Substitutions in a minibinder against a VRR-NUC domain

The target, a VRR-NUC domain-containing protein from Geodermatophilaceae: MAEYRMSEAQLQDAILELAELRGWLFFHDYDSRRNNPGWPDLFLLHPRTGEIVIAELKAARGRLSGDQKVWIAAFAVAGITVHVWRPIDLTNGQINRALTPGTAPSRTVVTCYPVERYL

The starting binder, a helical protein of 83 residues: DFVAEKLEEIEEYMEELKAAESSEETKEDLIKAVANLKAIVKKFAASDLSDEMKKEVIKGLMNLLEDLLEKFKDAEKAEKEKQ

Backbone model:
Amino acid sequence: MAEYRMSEAQLQDAILELAELRGWLFFHDYDSRRNNPGWPDLFLLHPRTGEIVIAELKAARGRLSGDQKVWIAAFAVAGITVHVWRPIDLTNGQINRALTPGTAPSRTVVTCYPVERYL
Amino acid sequence: DFVAEKLEEIEEYMEELKAAESSEETKEDLIKAVANLKAIVKKFAASDLSDEMKKEVIKGLMNLLEDLLEKFKDAEKAEKEKQ
């Protein structure tokens, strides 16, 4: 078990590799550098299913900053879940379930999942 | 007004995707992703967040959208140069 020694960057790399294999479009705050402090690290969009997954990544003992908590709360006010993932979540099924496309995405962003074209 | 302006920008990006020279399957997938981002923007606009927080969230979502479209355009350029 390597999760207690896995860095946040190593966790991110593992998640992005899995997401790419499953057809997710992804970007992480590292690429953007334009976002405010605490903005979530990772946004994943699945073009085929319309699913959106948002996550903050932490090492095993990493703590959320006050800014990160503010953003997570703001998303929650809008009914959008931001996951907080740690290395253990690679093995406990949480990340695998969230990144399995075409399943019931009820726990992520349900209202955004089926995008209807009703102008 | 800020929200209406950003929603219009998203629509412009969707029209840009429809005009792109890529497979219809790829365009449909990206249009669906952009439409989902538009729906999220609308969800924040209707929320009880302060106007300041709404602006900050929507700016971050627009940055996300711009990054998505840039990656798509870069991939399309690379594919054309192989032909």

The site is a largely hydrophobic surface. The binder's second helix runs from the target's P47–G50 turn across L45 and I52 to F75, A78 and I80, and the loop that follows meets target A74, V77 and A78. The third helix crosses target W71, W39, F43 and F27, making polar contacts with target D31, R34, N35 and N36 along the edge.

Structures and binding outcomes here are all predictions from modeled interfaces, not measurements. Each mutant is built on the working design, the best so far, and compared with it. Substitutions always refer to the binder.

1. D29→Q, placed in the starting design, is predicted to leave binding about where it was. Aspartate and glutamine both rest against target P47 from the second helix, so the charge seems to matter little to this contact. The binder keeps D29.

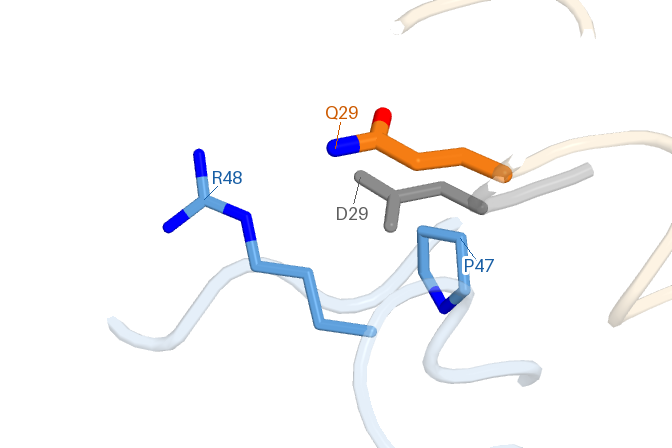
D29→Q beside target P47 and R48, with the old side chain in gray, the new one in orange and target residues in blue. The close-ups each come from a single predicted structure, whose polar contacts are dashed; only those that persist from model to model count as bonds in the text.

2. N63→Q seems to diminish predicted affinity. In the third helix, the asparagine lies against target R34 and hydrogen bonds to target N35. The mutant cannot be placed reliably, but an extra methylene could well carry the amide past its partner. N63 stays.

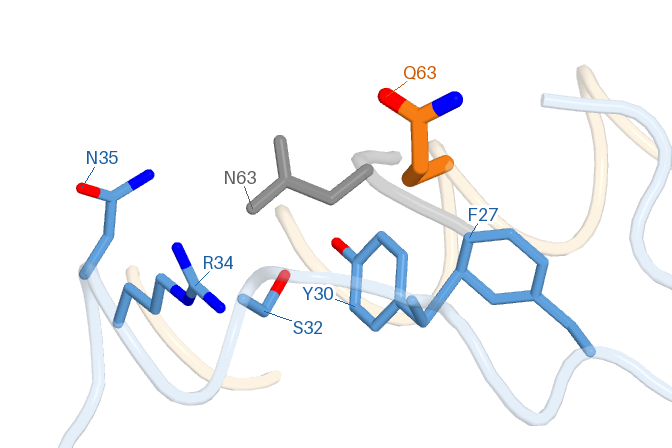
N63→Q with target F27, Y30, R34 and N35.

3. With A33→D, K43→D and L49→Y, the binder is expected to bind much less strongly. Originally, binder A33 grazes target L45, K43 leans on target I80, and L49 in the loop covers target A74 and V77. No dependable complex emerges for the mutant. Carboxylates beside aliphatic side chains are plausible liabilities, as is the larger ring, but their effects cannot be separated.

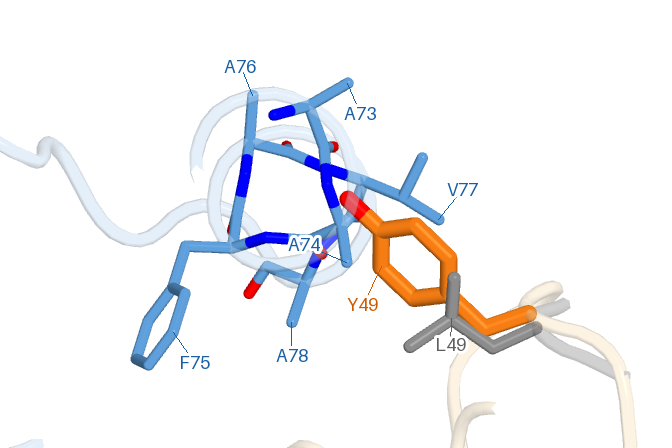
L49→Y near target A74, V77 and A78, with the mutant laid onto the earlier design's pose.

4. My reading of the prediction is that D67→K weakens binding. The aspartate, in the third helix, touches target F27 and forms a salt bridge with target R34. The mutant's placement is uncertain, though lysine would put a positive charge beside that arginine, which probably costs the design.

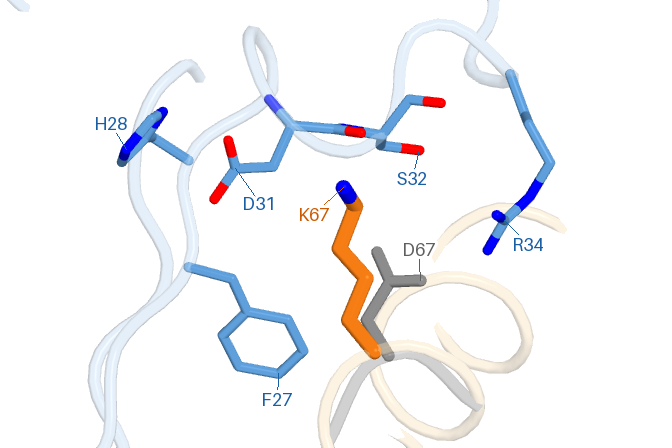
D67→K near target F27, D31 and R34, with the mutant superposed on the earlier pose.

5. The K32→W mutant engages the target less strongly in the model than the working design does. From the second helix, the lysine hydrogen bonds to the backbone of target R48 and lies against target G50. Tryptophan only skims that turn. The binder shifts, separating its N36 from target I52 and its D67 from target R34. A slender hydrogen bond donor appears to suit this spot better than a broad ring.

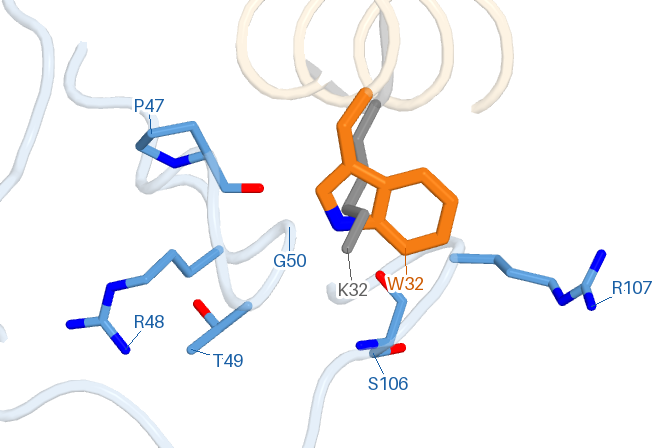
K32→W at target P47, R48, T49 and G50.

6. I40→D and G60→N, placed together in the working design, shift predicted binding very unfavorably. Binder I40, in the second helix, sits against target I52 and I80, while G60, in the third, hardly reaches target N35 and W39. The mutant has no trustworthy pose. I suspect the cost of burying a carboxylate between isoleucines, although this pair cannot establish that.

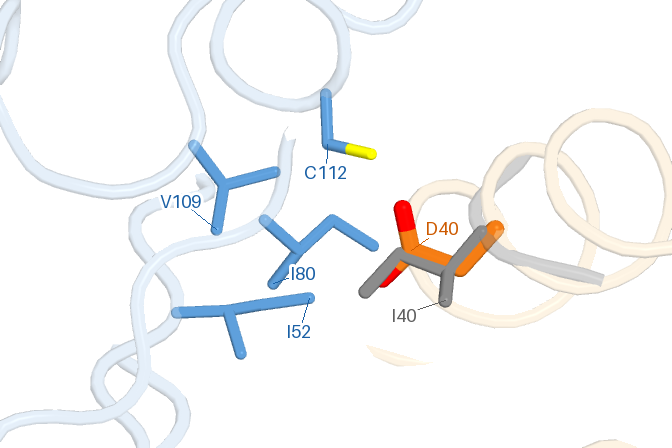
I40→D near target I52 and I80, with the mutant laid onto the earlier pose.

7. A35→V seems to leave predicted affinity essentially intact. Neither side chain makes a persistent contact with the target from this position in the second helix, so the added methyl groups have little to offer. The alanine is retained.

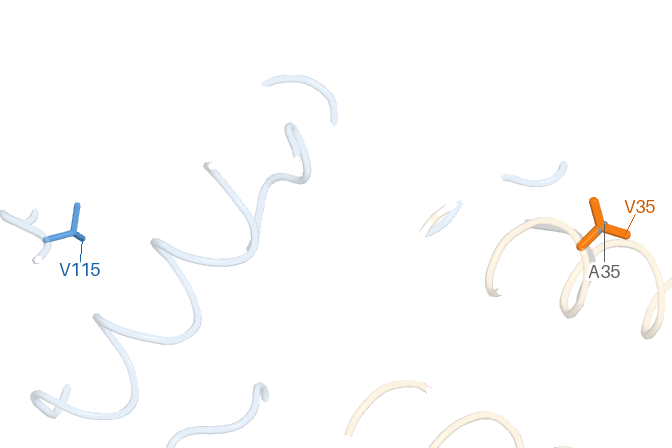
A35→V with target V115.

8. Given N36→D, the binder is expected to bind far less strongly. Binder N36, in the second helix, lies against target G50 and I52 and hydrogen bonds to the G50 backbone. The mutant cannot be positioned with confidence. Since aspartate is nearly the same size, the likely trouble is a negative charge next to a backbone carbonyl and a hydrophobic side chain.

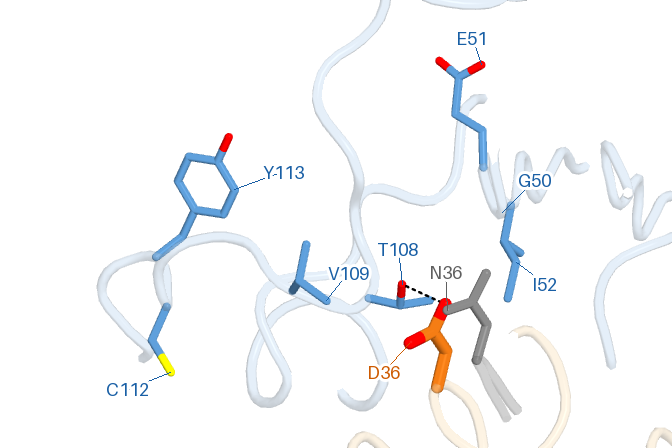
N36→D beside target G50, E51 and I52.

9. I read the model as saying that N36→F, V57→I and G60→A together weaken binding severely. All three add bulk: at position 36 by target G50 and I52, at 57 against target W71, and at 60 near target W39. Crowding is a reasonable inference, but without a credible complex I cannot say where it would occur.

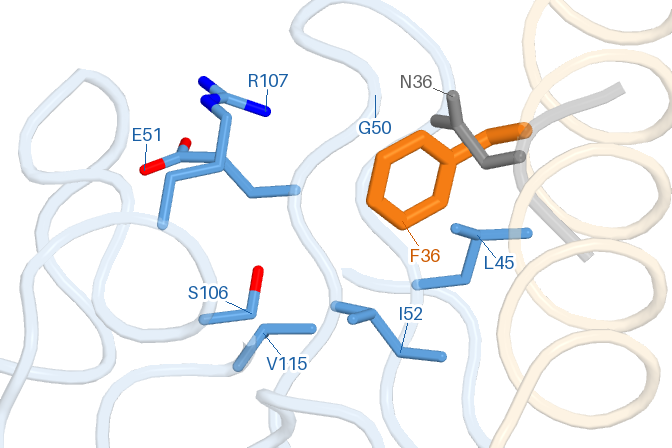
N36→F among target L45, G50, E51 and I52.

10. The L37→K mutant is computed to engage the target much less strongly than the working design. The leucine, in the second helix, makes a hydrophobic contact with target L45. No reliable pose is found with lysine, whose ammonium group would presumably give up water for a nonpolar neighbor. The working design is still the starting sequence.

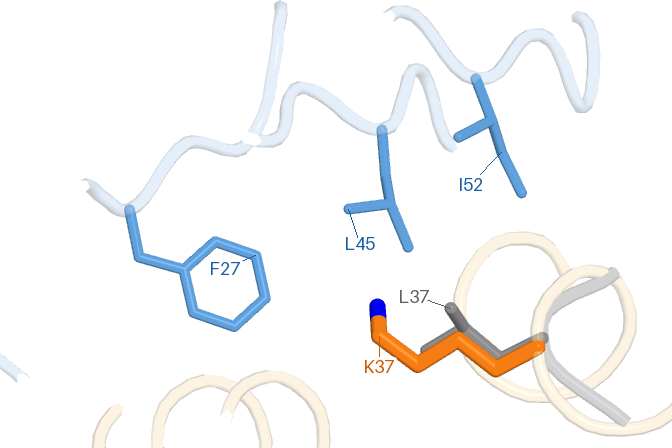
L37→K near target F27, L45 and I52, with the mutant superposed on the earlier pose.

11. V57→A, placed in the working design, shifts predicted binding very favorably. Both valine and alanine touch target W71, so the contacts alone do not explain the gain. The smaller side chain may let the third helix settle more comfortably against the indole, and alanine also favors a helix more than β-branched valine does. This mutant becomes the working design.

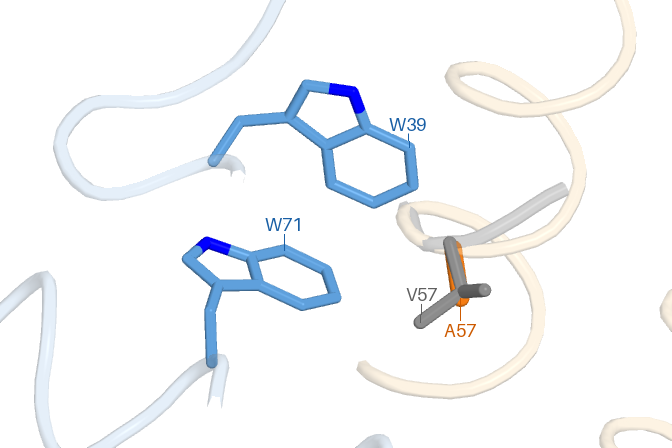
V57→A beside target W39 and W71.

12. K43→M, G60→W and E66→M together seem to diminish predicted affinity sharply. Binder M43 keeps the contact with target I80 and adds G79, W60 reaches target N36 and W39, and M66 gives up the glutamate's faint contact with target R34. The binder moves, bringing its L37 and L61 to target F43 and its A57 to target W39, but pulling its M53 from target A74 and its N63 from target R34. The tryptophan may be wedging the helix aside. Whatever the cause, the new contacts do not compensate.

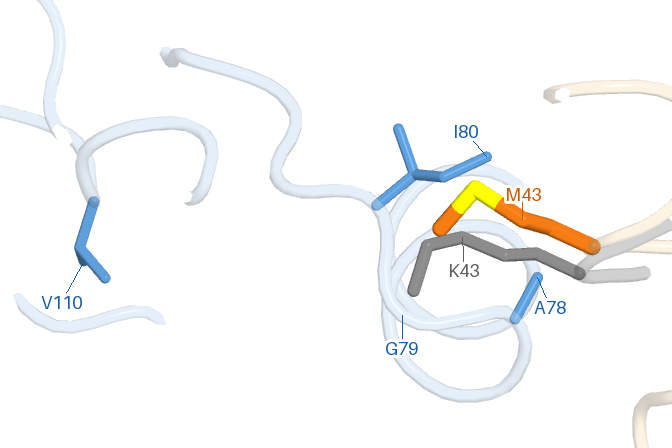
K43→M with target A78, G79 and I80.

13. If the binder takes I40→E and A57→G, it is predicted to bind far less strongly. Glutamate loses the isoleucine's hold on target I52 and I80, and glycine loses target W71. In the displaced complex, binder M53 also leaves target A74 and binder L61 leaves target W39. Either substitution could be responsible, since one charges a hydrophobic contact and the other removes a methyl group and likely loosens the helix.

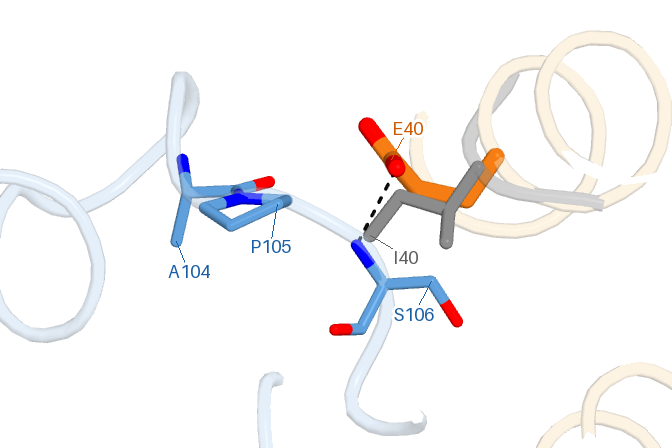
I40→E near target A104, P105 and S106, with the old binder laid onto the new pose.

14. As I read the prediction, K32→A, S47→W and L68→Y weaken binding greatly. Alanine cannot make the lysine's hydrogen bond to the target R48 backbone. The rings replace a small loop serine against target A78 and a third-helix leucine against target F27. The model settles on no convincing arrangement, so blame cannot be apportioned.

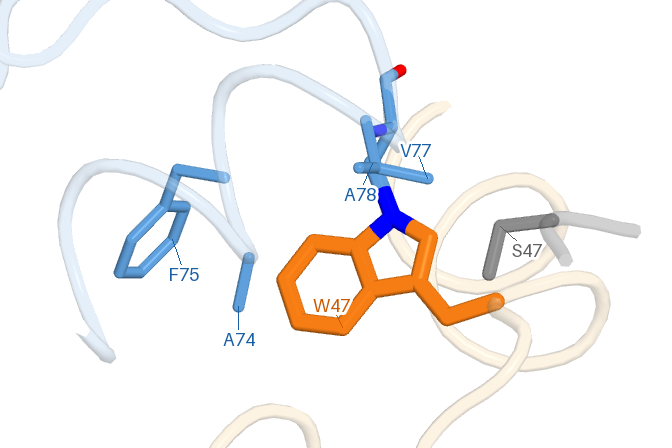
S47→W beside target A74, F75, V77 and A78.

15. The mutant carrying D29→K, I40→M and L68→D engages the target far more weakly in the model. Binder K29 still meets target P47, and M40 adds target F43 to I52 and I80. D68 remains against target F27, but the binder shifts, its D67 and K71 leave that ring, and its L37 leaves target L45. A carboxylate in place of leucine on an aromatic surface is my chief suspect, though it is not tested alone.

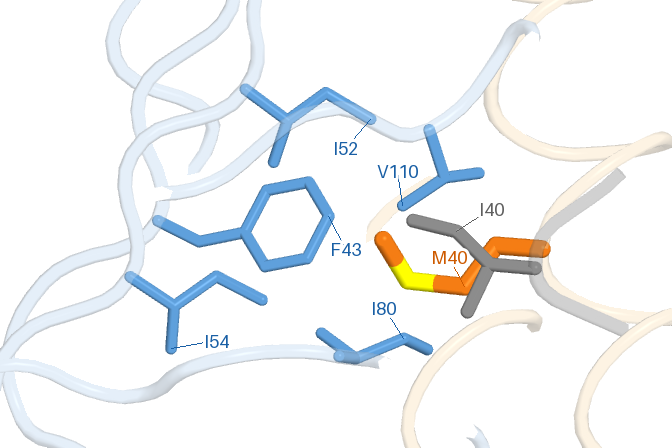
I40→M among target F43, I52, I54 and I80.

16. N36→T, M53→T and L64→A, placed in the working design, move predicted binding strongly in the unfavorable direction. Binder T36 keeps a hydrogen bond to the target G50 backbone and touches target L45 and I52, and the shifted pose brings binder A33 against L45 too. In the third helix, however, T53 only brushes target W71 and A74, and A64 keeps target F27 but loses F43. Thinner coverage of these aromatics may explain the loss.

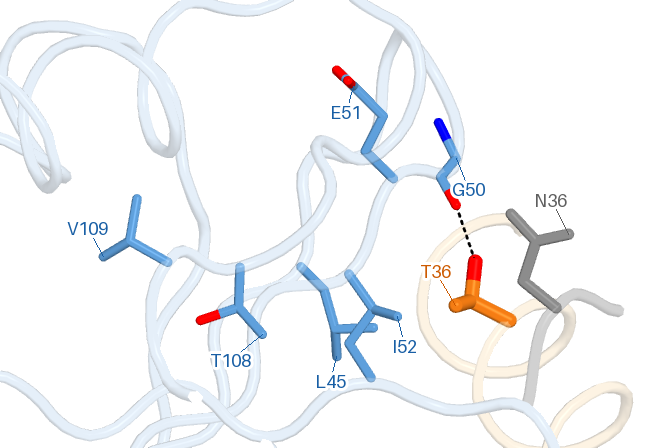
N36→T with target L45, G50, E51 and I52.

17. F44→L seems to diminish predicted affinity greatly. Late in the second helix, the phenylalanine spans target F75, A78 and I80, and leucine no longer reaches F75. Across the interface, binder N63 also loses target R34 and N35. Hydrophobicity alone is apparently not enough here, and the ring's reach or shape may help seat the whole binder. The working design still carries only V57→A.

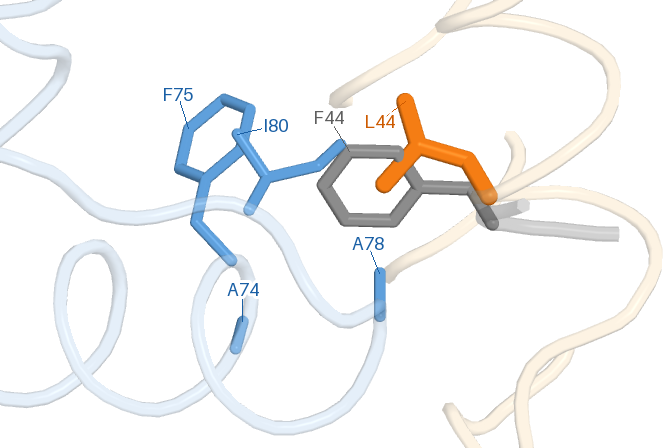
F44→L against target A74, F75, A78 and I80.

18. With A33→L and G60→N, the binder is expected to bind more strongly. Where alanine scarcely met target L45, leucine lies against target L45, H46, P47 and G50, apparently filling spare room. Binder N60 and A57 now rest on target W39, and binder L68 reaches target L45. Meanwhile binder L37 loses L45, and binder N36 no longer nestles against target G50 and I52. Neither substitution can claim the gain alone, but G60→N is evidently tolerated here, which strengthens the case against I40→D in mutant 6. Both are carried forward.

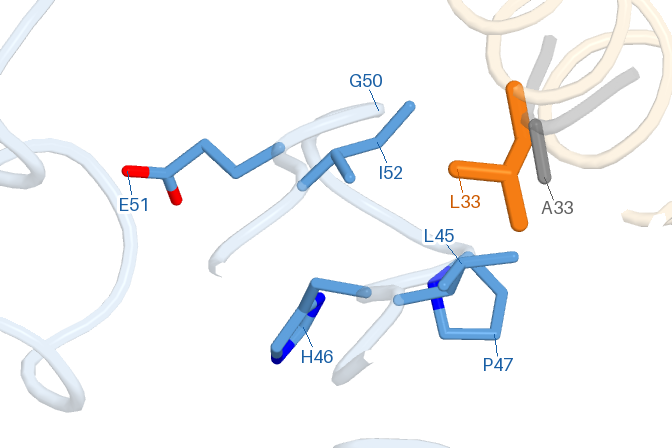
A33→L beside target L45, H46, P47 and G50.

19. My reading of the model is that N36→A, D48→N and D67→L strengthen binding. Binder A36 trades the hydrogen bond to target G50 for contact with target I52, and loop residue 48 still only grazes target V77. L67 keeps target F27 and extends to target D29, Y30 and R33. Binder N60 and L64 now engage target Y30, and binder K71 pairs with target D29, while binder K32 loses target G50 and binder L68 loses target L45. The broader contact at 67 is an attractive explanation, but it is not isolated. Evidently neither the asparagine at 36 nor the acid at 67 is indispensable in this background. All three substitutions are kept.

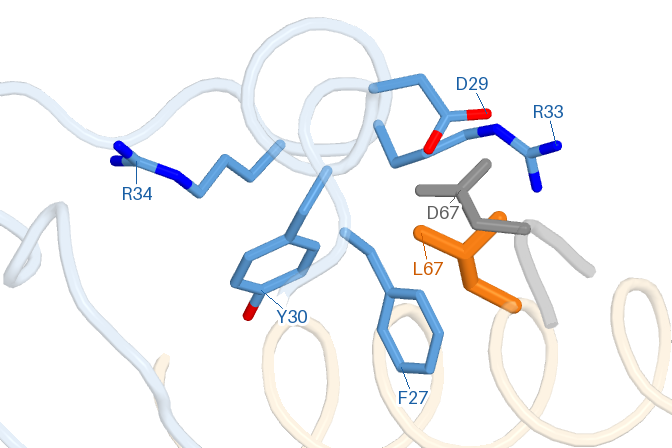
D67→L among target F27, D29, Y30, R33 and R34.

The best design overall carries A33→L, N36→A, D48→N, V57→A, G60→N and D67→L. It has a confidently modeled interface and is predicted to bind far better than the starting binder.

Its sequence: DFVAEKLEEIEEYMEELKAAESSEETKEDLIKLVAALKAIVKKFAASNLSDEMKKEAIKNLMNLLELLLEKFKDAEKAEKEKQ

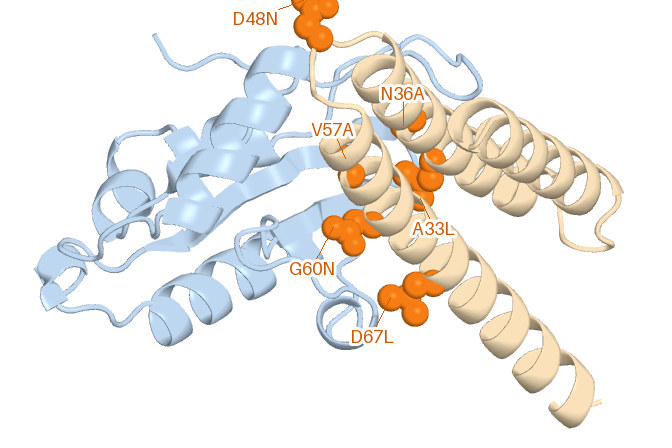
The final complex, with the target in pale blue, the binder in pale orange and the side chains that differ from the start as orange spheres.

For this target, the predictions favor continuous hydrophobic cover with closely matched side chain sizes. In the binder's second helix, that means leucine at 33 against target L45–P47, a small neutral residue at 36, aliphatic residues at 37 and 40 over target I52 and I80, and phenylalanine at 44 reaching target F75. In the third helix, alanine at 57 against target W39 and W71 is the one gain traced to a single substitution. Binder M53 and the leucines at 61, 64, 67 and 68 cover target W71, W39, F43, Y30 and F27, although the evidence for them comes from modeled contacts and combined substitutions.

Polar groups are favored where they have partners: binder K32 with the target R48 backbone, N60 with target Y30 and N36, N63 with the target R33 backbone, E70 with target R33, and K71 with target D29. The substitutions tried alone at binder positions 29 and 35 make little difference. The predictions argue against charge at binder positions 36, 37 and probably 40, lysine at 67, tryptophan at 32, lengthening N63 and shrinking F44. Extra bulk seems worthwhile only where the target leaves room for it.